Side-chain choices for a minibinder against a pentapeptide repeat protein

This site asks a binder to hold on to a largely polar surface. Carboxylates, serines, amides and exposed backbone surround a few aromatic and aliphatic side chains, and any polar group that the binder covers gives up water and needs another partner. The target is a pentapeptide repeat domain protein from Cyanophyceae, and most of the site lies in loops.

Target sequence: MSKKLVDASELLNRYAAGERDFSNIYIEGSDELASTNLSGIILNGAVVAEMLLDNINLSASKLRETDFGQASLYGANLCGVDLTRANLRYAVLDSANLSDACLVDAHLKGASMGNVNFTRCNLSGAKLSENPWFEGAIFCNTTMPDGSIRTNNT

Starting minibinder, 90 residues: MRIRRFKSWKERVDYAIEHYKKTGSLSEPLRALRQIPDEGEEGFEEFVELIKKLRELDEKKAEELKEQAYHQFEDEGLEDYAERLKERLR

In silico complex, binder last:
Amino acid sequence: MSKKLVDASELLNRYAAGERDFSNIYIEGSDELASTNLSGIILNGAVVAEMLLDNINLSASKLRETDFGQASLYGANLCGVDLTRANLRYAVLDSANLSDACLVDAHLKGASMGNVNFTRCNLSGAKLSENPWFEGAIFCNTTMPDGSIRTNNT
Amino acid sequence: MRIRRFKSWKERVDYAIEHYKKTGSLSEPLRALRQIPDEGEEGFEEFVELIKKLRELDEKKAEELKEQAYHQFEDEGLEDYAERLKERLR
């Protein structure tokens, strides 16, 4: 069974019309969603892999098990998102705001995370590269993959 | 899987640089870096040219990207790429 294909421009029109639940779709596109406001969207189980989503606003979104593999989320607003078990392998997250986000059991191997805001982010169980790139990242009351709490930006 | 269609690595480099000029985003250079293990020598050459061109626009950002590249190559056991990058960017 395959996911329903939804063109990125169609998704934008439906969101503007008030629709929020786009669970389990396959989004067709490349950079059409960059810099758009999709706060509060529900994309649980959707496939958004390899898309350019720079500066997208996905704040407060439901993104459980969403496939962001190799996507760019550079500078994205991901404040308060639920990324539980999401695929972020090889994604670019540099400069993203992940404050108050849940990344429990997320897959982050190969992801780039320079200058990310992890304030109050929950990374419990997340799978990272052995030596993840965190240069410039902010940790404040951040739950690390092993469950420990980290507060520092070093 | 295809994000954009390019006829050559030169076109990919030009696109990445124009994207940086318009947005300030390092997304395309960082994606190129992440793909070097899969693309081998062609991916490495593309990345070298990206850093060189980025340096002409923003020396500080180019340095940050270079440092991330060294970190990734060391983490992945790709010391040959790390040494070659150092030589190419003297």

All structures and outcomes here are computed rather than measured, with each replacement judged by how its predicted interface scores. Each round is compared with the baseline, the best design up to that point.

At the start, the binder's second helix and the loop before it lie across target Leu52, Asp54, Tyr74 and Val92. Its fourth helix meets target Ser112, Asn131 and Trp133.

Round 1 makes R31Y, which scores level with the baseline. Binder Arg31, in the second helix, hydrogen bonds to the backbone of target Glu50 and Gln70 and rests against Ser72. Tyrosine only grazes target Gln70 and Val92. A new hydrogen bond from binder Gln68 to target Trp133 may offset the loss. Arg31 stays.

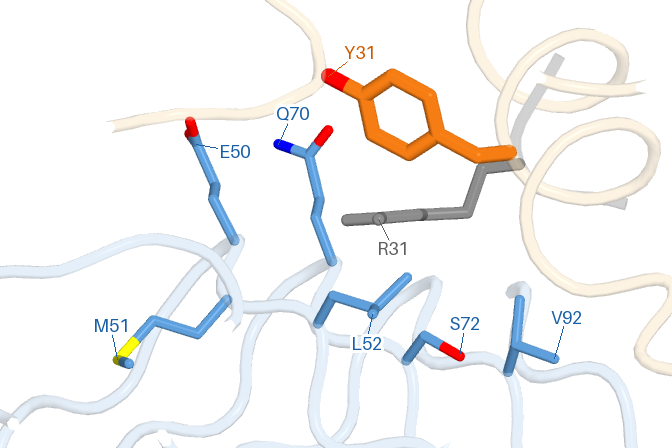
R31Y, with the old side chain in gray, the new one in orange, and target residues including Glu50, Gln70 and Val92 in blue. These views use one predicted model apiece and draw its polar contacts as dashes; some don't hold up in repeat predictions, and the text doesn't count them.

In round 2, Q68L is predicted to bind far more weakly. Binder Gln68, in the fourth helix, hydrogen bonds to target Ser112 and lies against Trp133. With leucine, the binder has no reliable placement. Leucine could cover an indole but cannot bond to a hydroxyl, so the missing polar group is a plausible cause.

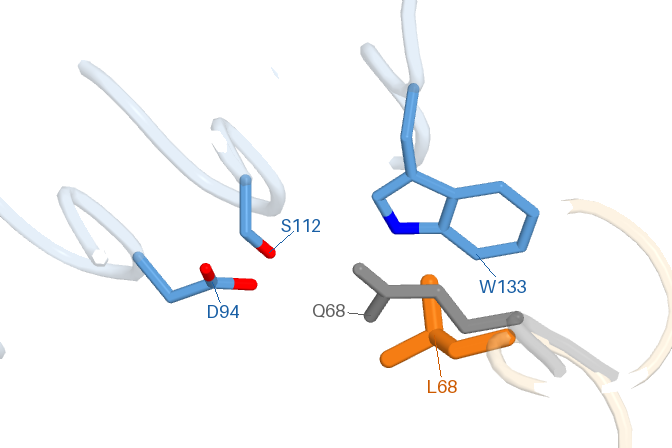
Q68L laid onto the earlier pose, beside target Asp94, Ser112 and Trp133.

Round 3 tries R31K, and predicted affinity is essentially unchanged. Lysine keeps the charge but loses arginine's backbone hydrogen bonds, just brushing target Gln70 and Val92. As with tyrosine, those bonds look dispensable in this background. The starting design remains the baseline.

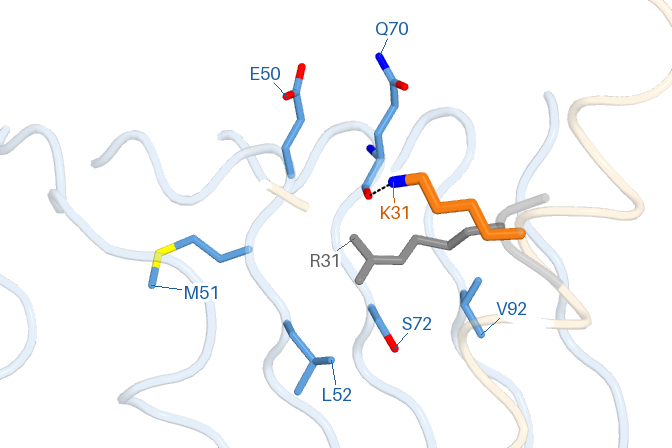
R31K among target Glu50, Gln70, Ser72 and Val92.

I3R, in round 4, scores above the baseline and is carried forward. Ile3, in the binder's N-terminal loop, sits against target Glu50, whereas the arginine finds no lasting partner. Direct contacts therefore do not explain the gain, although a positive charge may suit this acidic neighborhood better than a hydrocarbon does.

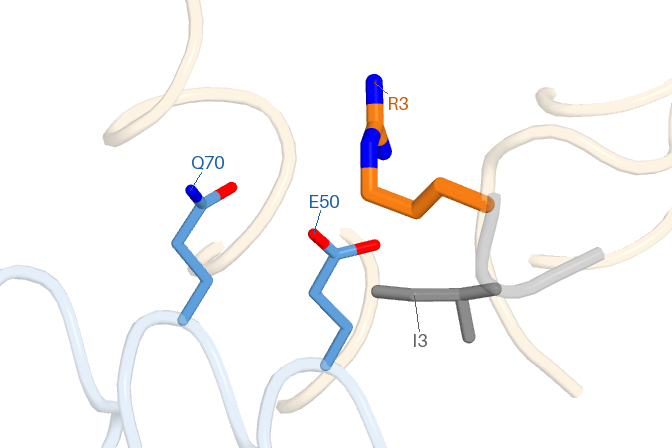
I3R near target Glu50 and Gln70.

Round 5 brings R31Q, and predicted affinity is lower. Glutamine keeps the hydrogen bond to the backbone of target Gln70 but loses the one to Glu50, and binder His19 comes away from target Leu52. Tyrosine and lysine give up both bonds without penalty on the earlier baseline, so the lost bond alone is a poor explanation.

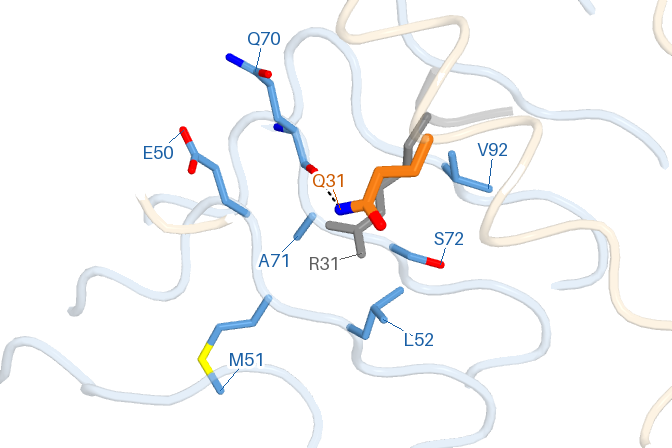
R31Q with target Glu50, Leu52, Gln70 and Ser72.

With S25R in round 6, the design is predicted to bind more tightly. Binder Ser25, in the loop before the second helix, hydrogen bonds to target Asp54 and touches Tyr74. Arginine lies along both and forms a salt bridge with the aspartate. Pairing charges beside an aromatic ring probably outweighs the hydrogen bonds lost from binder His19 to target Asp54 and from binder Arg34 to the backbone of target Gly110. Arg25 joins Arg3 in the baseline.

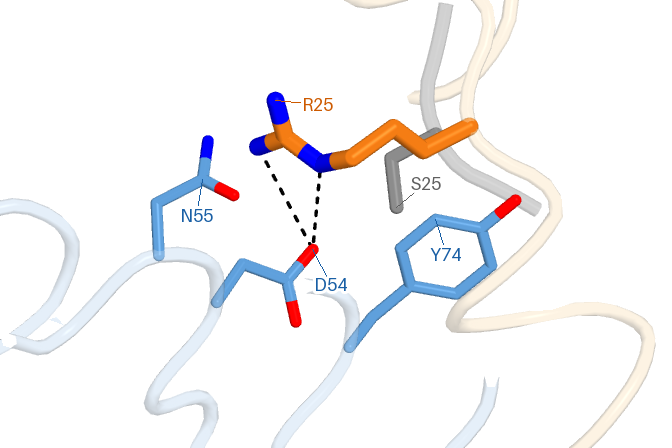
S25R beside target Asp54, Asn55 and Tyr74.

Round 7, Q68E, scores far below the baseline. Glutamine's contacts with target Ser112 and Trp133 give way to a complex too uncertain to read. Glutamate has nearly the same shape, which points to the added negative charge or the loss of the amide's hydrogen bond donor.

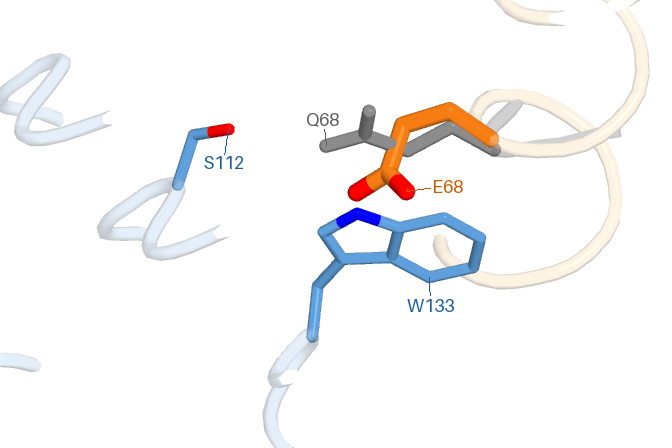
Q68E laid onto the earlier pose, with target Ser112 and Trp133.

Round 8 makes R5M, which lowers predicted affinity. In the current baseline, Arg5 of the binder's N-terminal loop forms a salt bridge with target Glu28, on a strand. Methionine holds no steady contact. Binder Arg3 picks up target Tyr26 and nearby backbone while binder Arg2 leaves target Glu50, but that rearrangement apparently does not repay the lost charge pair.

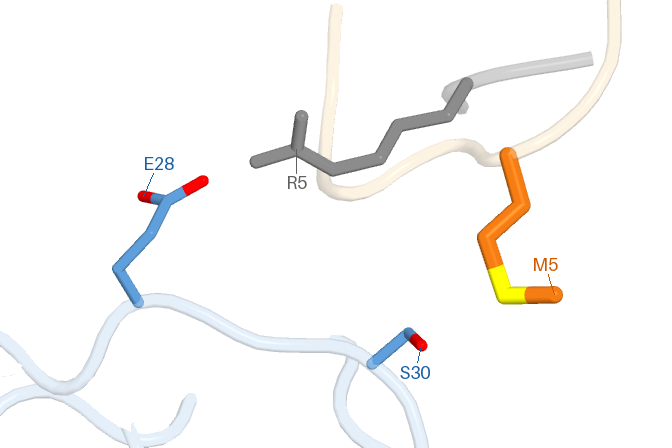
R5M near target Glu28 and Ser30.

In round 9, D75K is predicted to bind much more weakly. Binder Asp75, in the fourth helix, touches target Glu130 and hydrogen bonds to both the backbone and side chain of Asn131. Lysine might seem a natural neighbor for a glutamate, yet it leaves no dependable binding arrangement. The likely reason is that aspartate accepts hydrogen bonds at short reach, which lysine cannot do.

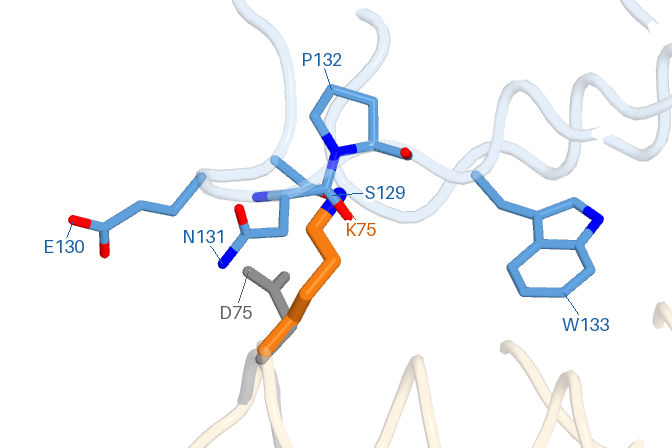
D75K laid onto the earlier pose, along target Ser129 to Trp133.

Round 10 introduces Q72F, and predicted affinity is higher. Binder Gln72, also in the fourth helix, has no consistent partner, while phenylalanine settles against target Tyr90. Nearby, binder Glu76 gains a hydrogen bond to that tyrosine and binder Asp75 gains one to target Ser129. The ring plausibly buries unused aromatic surface and steadies its polar neighbors. Phe72 is kept.

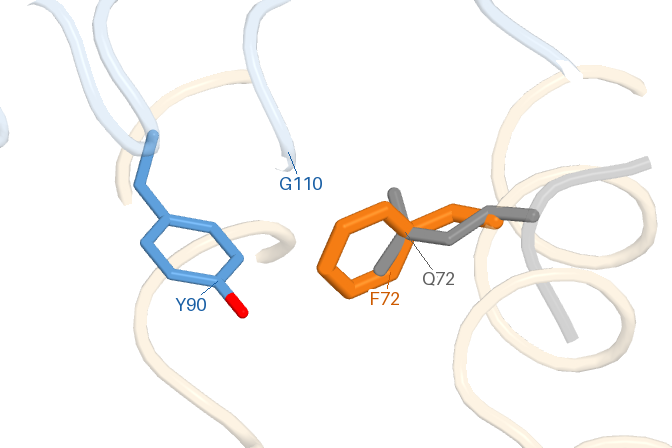
Q72F with target Tyr90 and Gly110.

Round 11 puts Q68E on this new baseline, and it scores far below it. Binder Gln68 still meets target Ser112 and Trp133, and glutamate again leaves the placement unresolved. The added aromatic contact does not rescue it.

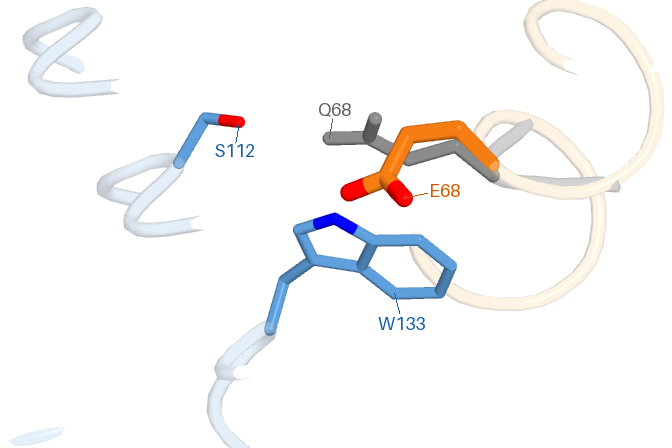
Q68E overlaid on the earlier pose, next to target Ser112 and Trp133.

D75K returns in round 12, with much lower predicted affinity. Binder Asp75 now bonds to target Ser129 as well as Asn131, and the lysine variant yields no trustworthy complex. The same result in two backgrounds supports the need for an acceptor here.

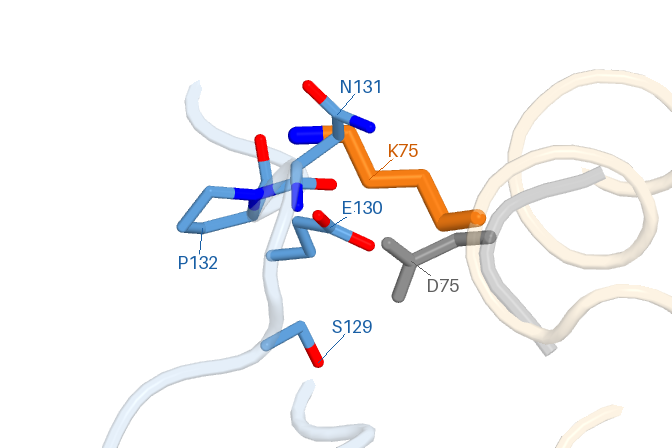
D75K overlaid on the earlier pose, with target Ser129, Glu130 and Asn131.

Round 13 tests H71L, which is predicted to bind far more weakly. Binder His71, in the fourth helix, hydrogen bonds to the backbone of target Asn131 and nestles against that residue and Trp133. Leucine gives no credible placement, perhaps because it supplies neither a flat ring nor a polar nitrogen.

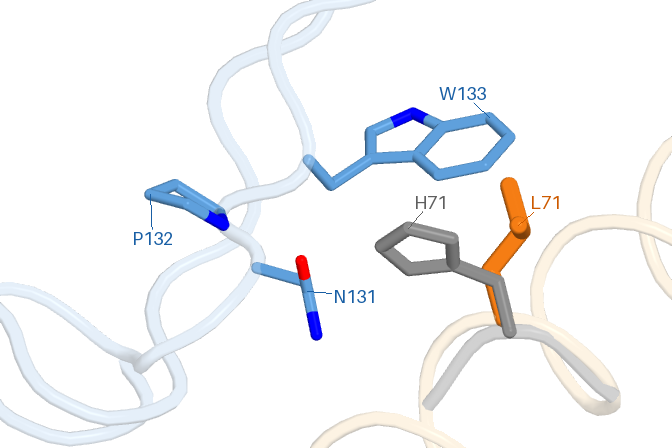
H71L laid onto the earlier pose, by target Asn131, Pro132 and Trp133.

H71E, in round 14, also scores far below the baseline. Glutamate keeps none of histidine's contacts, and the binder shifts, its second helix making new contacts while its N-terminus loses several. Polarity alone seems insufficient, and the imidazole's combination of shape and hydrogen bonding probably matters.

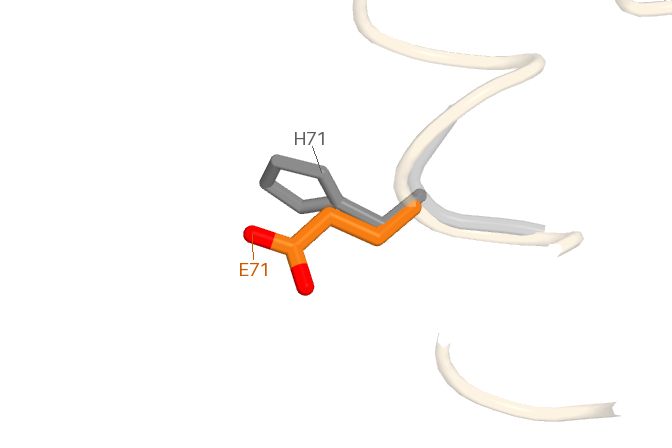
H71E, with the old binder laid onto the new pose and no target residue near enough to draw.

Round 15 makes Q68R, and predicted affinity holds about steady. Arginine preserves the hydrogen bond to target Ser112 and the contact with Trp133, adding a salt bridge to Asp94 for no net benefit. Glutamine and arginine can both donate hydrogen bonds, unlike leucine and glutamate, which suggests that this position needs a donor. The nearby target aspartate may also repel glutamate. The baseline retains Gln68.

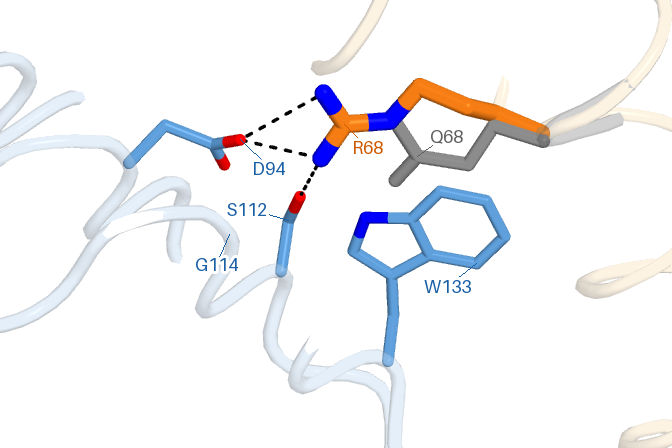
Q68R among target Asp94, Ser112 and Trp133.

In round 16, P37G scores on a par with the baseline and is not kept. Neither proline nor glycine at this second-helix position engages the target steadily. At the binder's N-terminus, Arg3 takes over from Arg2 in bonding to the backbone of target Ile27 and Gly29, hinting that the loop has alternative arrangements.

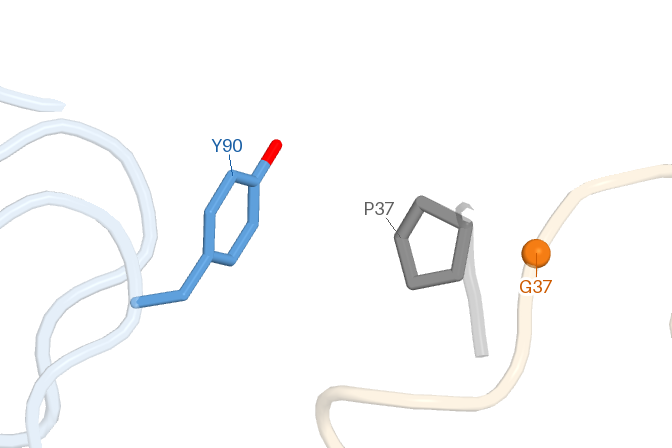
P37G with target Tyr90.

Round 17 tries E28W, which sharply lowers predicted affinity. The binder's Glu28, in the second helix, only skims target Leu52, and tryptophan does no more. The contacts do not account for the drop.

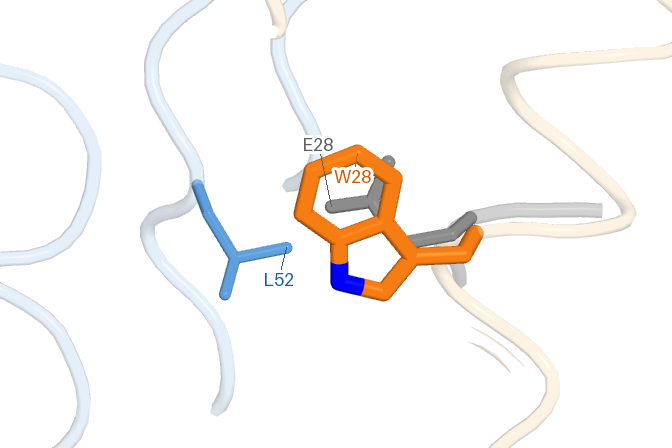
E28W next to target Leu52.

In round 18, E28Y is predicted to bind far more weakly. Tyrosine does more at the interface than glutamate, leaning on target Leu52 and Ser72 and hydrogen bonding to Asp54 and Ser72. Binder Met1 and Arg2 lose contacts, but the same losses cost nothing with P37G. Since both aromatics fare badly, bulk or the loss of glutamate's role within the binder may be responsible, though neither is established.

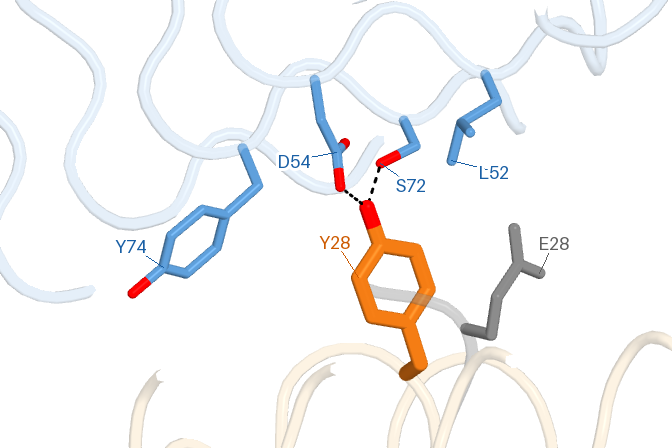
E28Y among target Leu52, Asp54, Ser72 and Tyr74.

The best design overall is I3R/S25R/Q72F. It scores far above the start, and its interface is predicted with confidence.

Final sequence: MRRRRFKSWKERVDYAIEHYKKTGRLSEPLRALRQIPDEGEEGFEEFVELIKKLRELDEKKAEELKEQAYHFFEDEGLEDYAERLKERLR

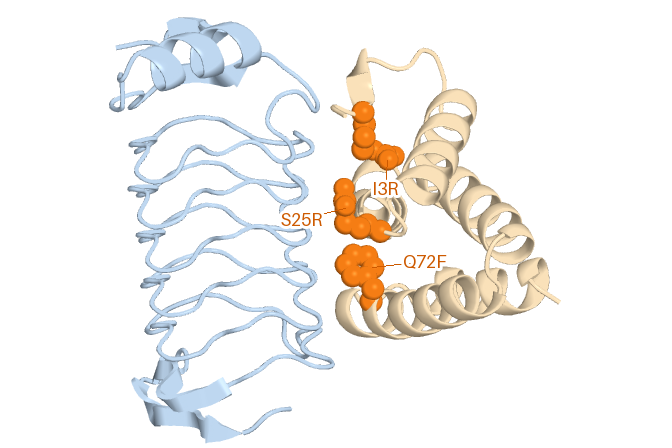
The whole final complex, with the target in pale blue, the binder in pale orange and the I3R/S25R/Q72F side chains as orange spheres.

The predictions favor a binder whose fourth helix closely matches the target's polar loops. That means a hydrogen bond donor, glutamine or arginine, at position 68 for target Ser112 and Trp133, histidine at 71 against target Asn131 and Trp133, and aspartate at 75 for target Ser129 and Asn131. Phenylalanine at 72 adds aromatic contact with target Tyr90. Toward the acidic end of the site they favor arginine, at binder position 25 for target Asp54 and Tyr74, and at 3 and 5 in the N-terminal loop.

Binder position 31 tolerates lysine or tyrosine in the starting background, though nothing tried improves on arginine and glutamine scores below it. The replacements the predictions most disfavor are leucine or glutamate at binder positions 68 and 71, lysine at 75, and a large aromatic at 28, even one that makes additional contacts.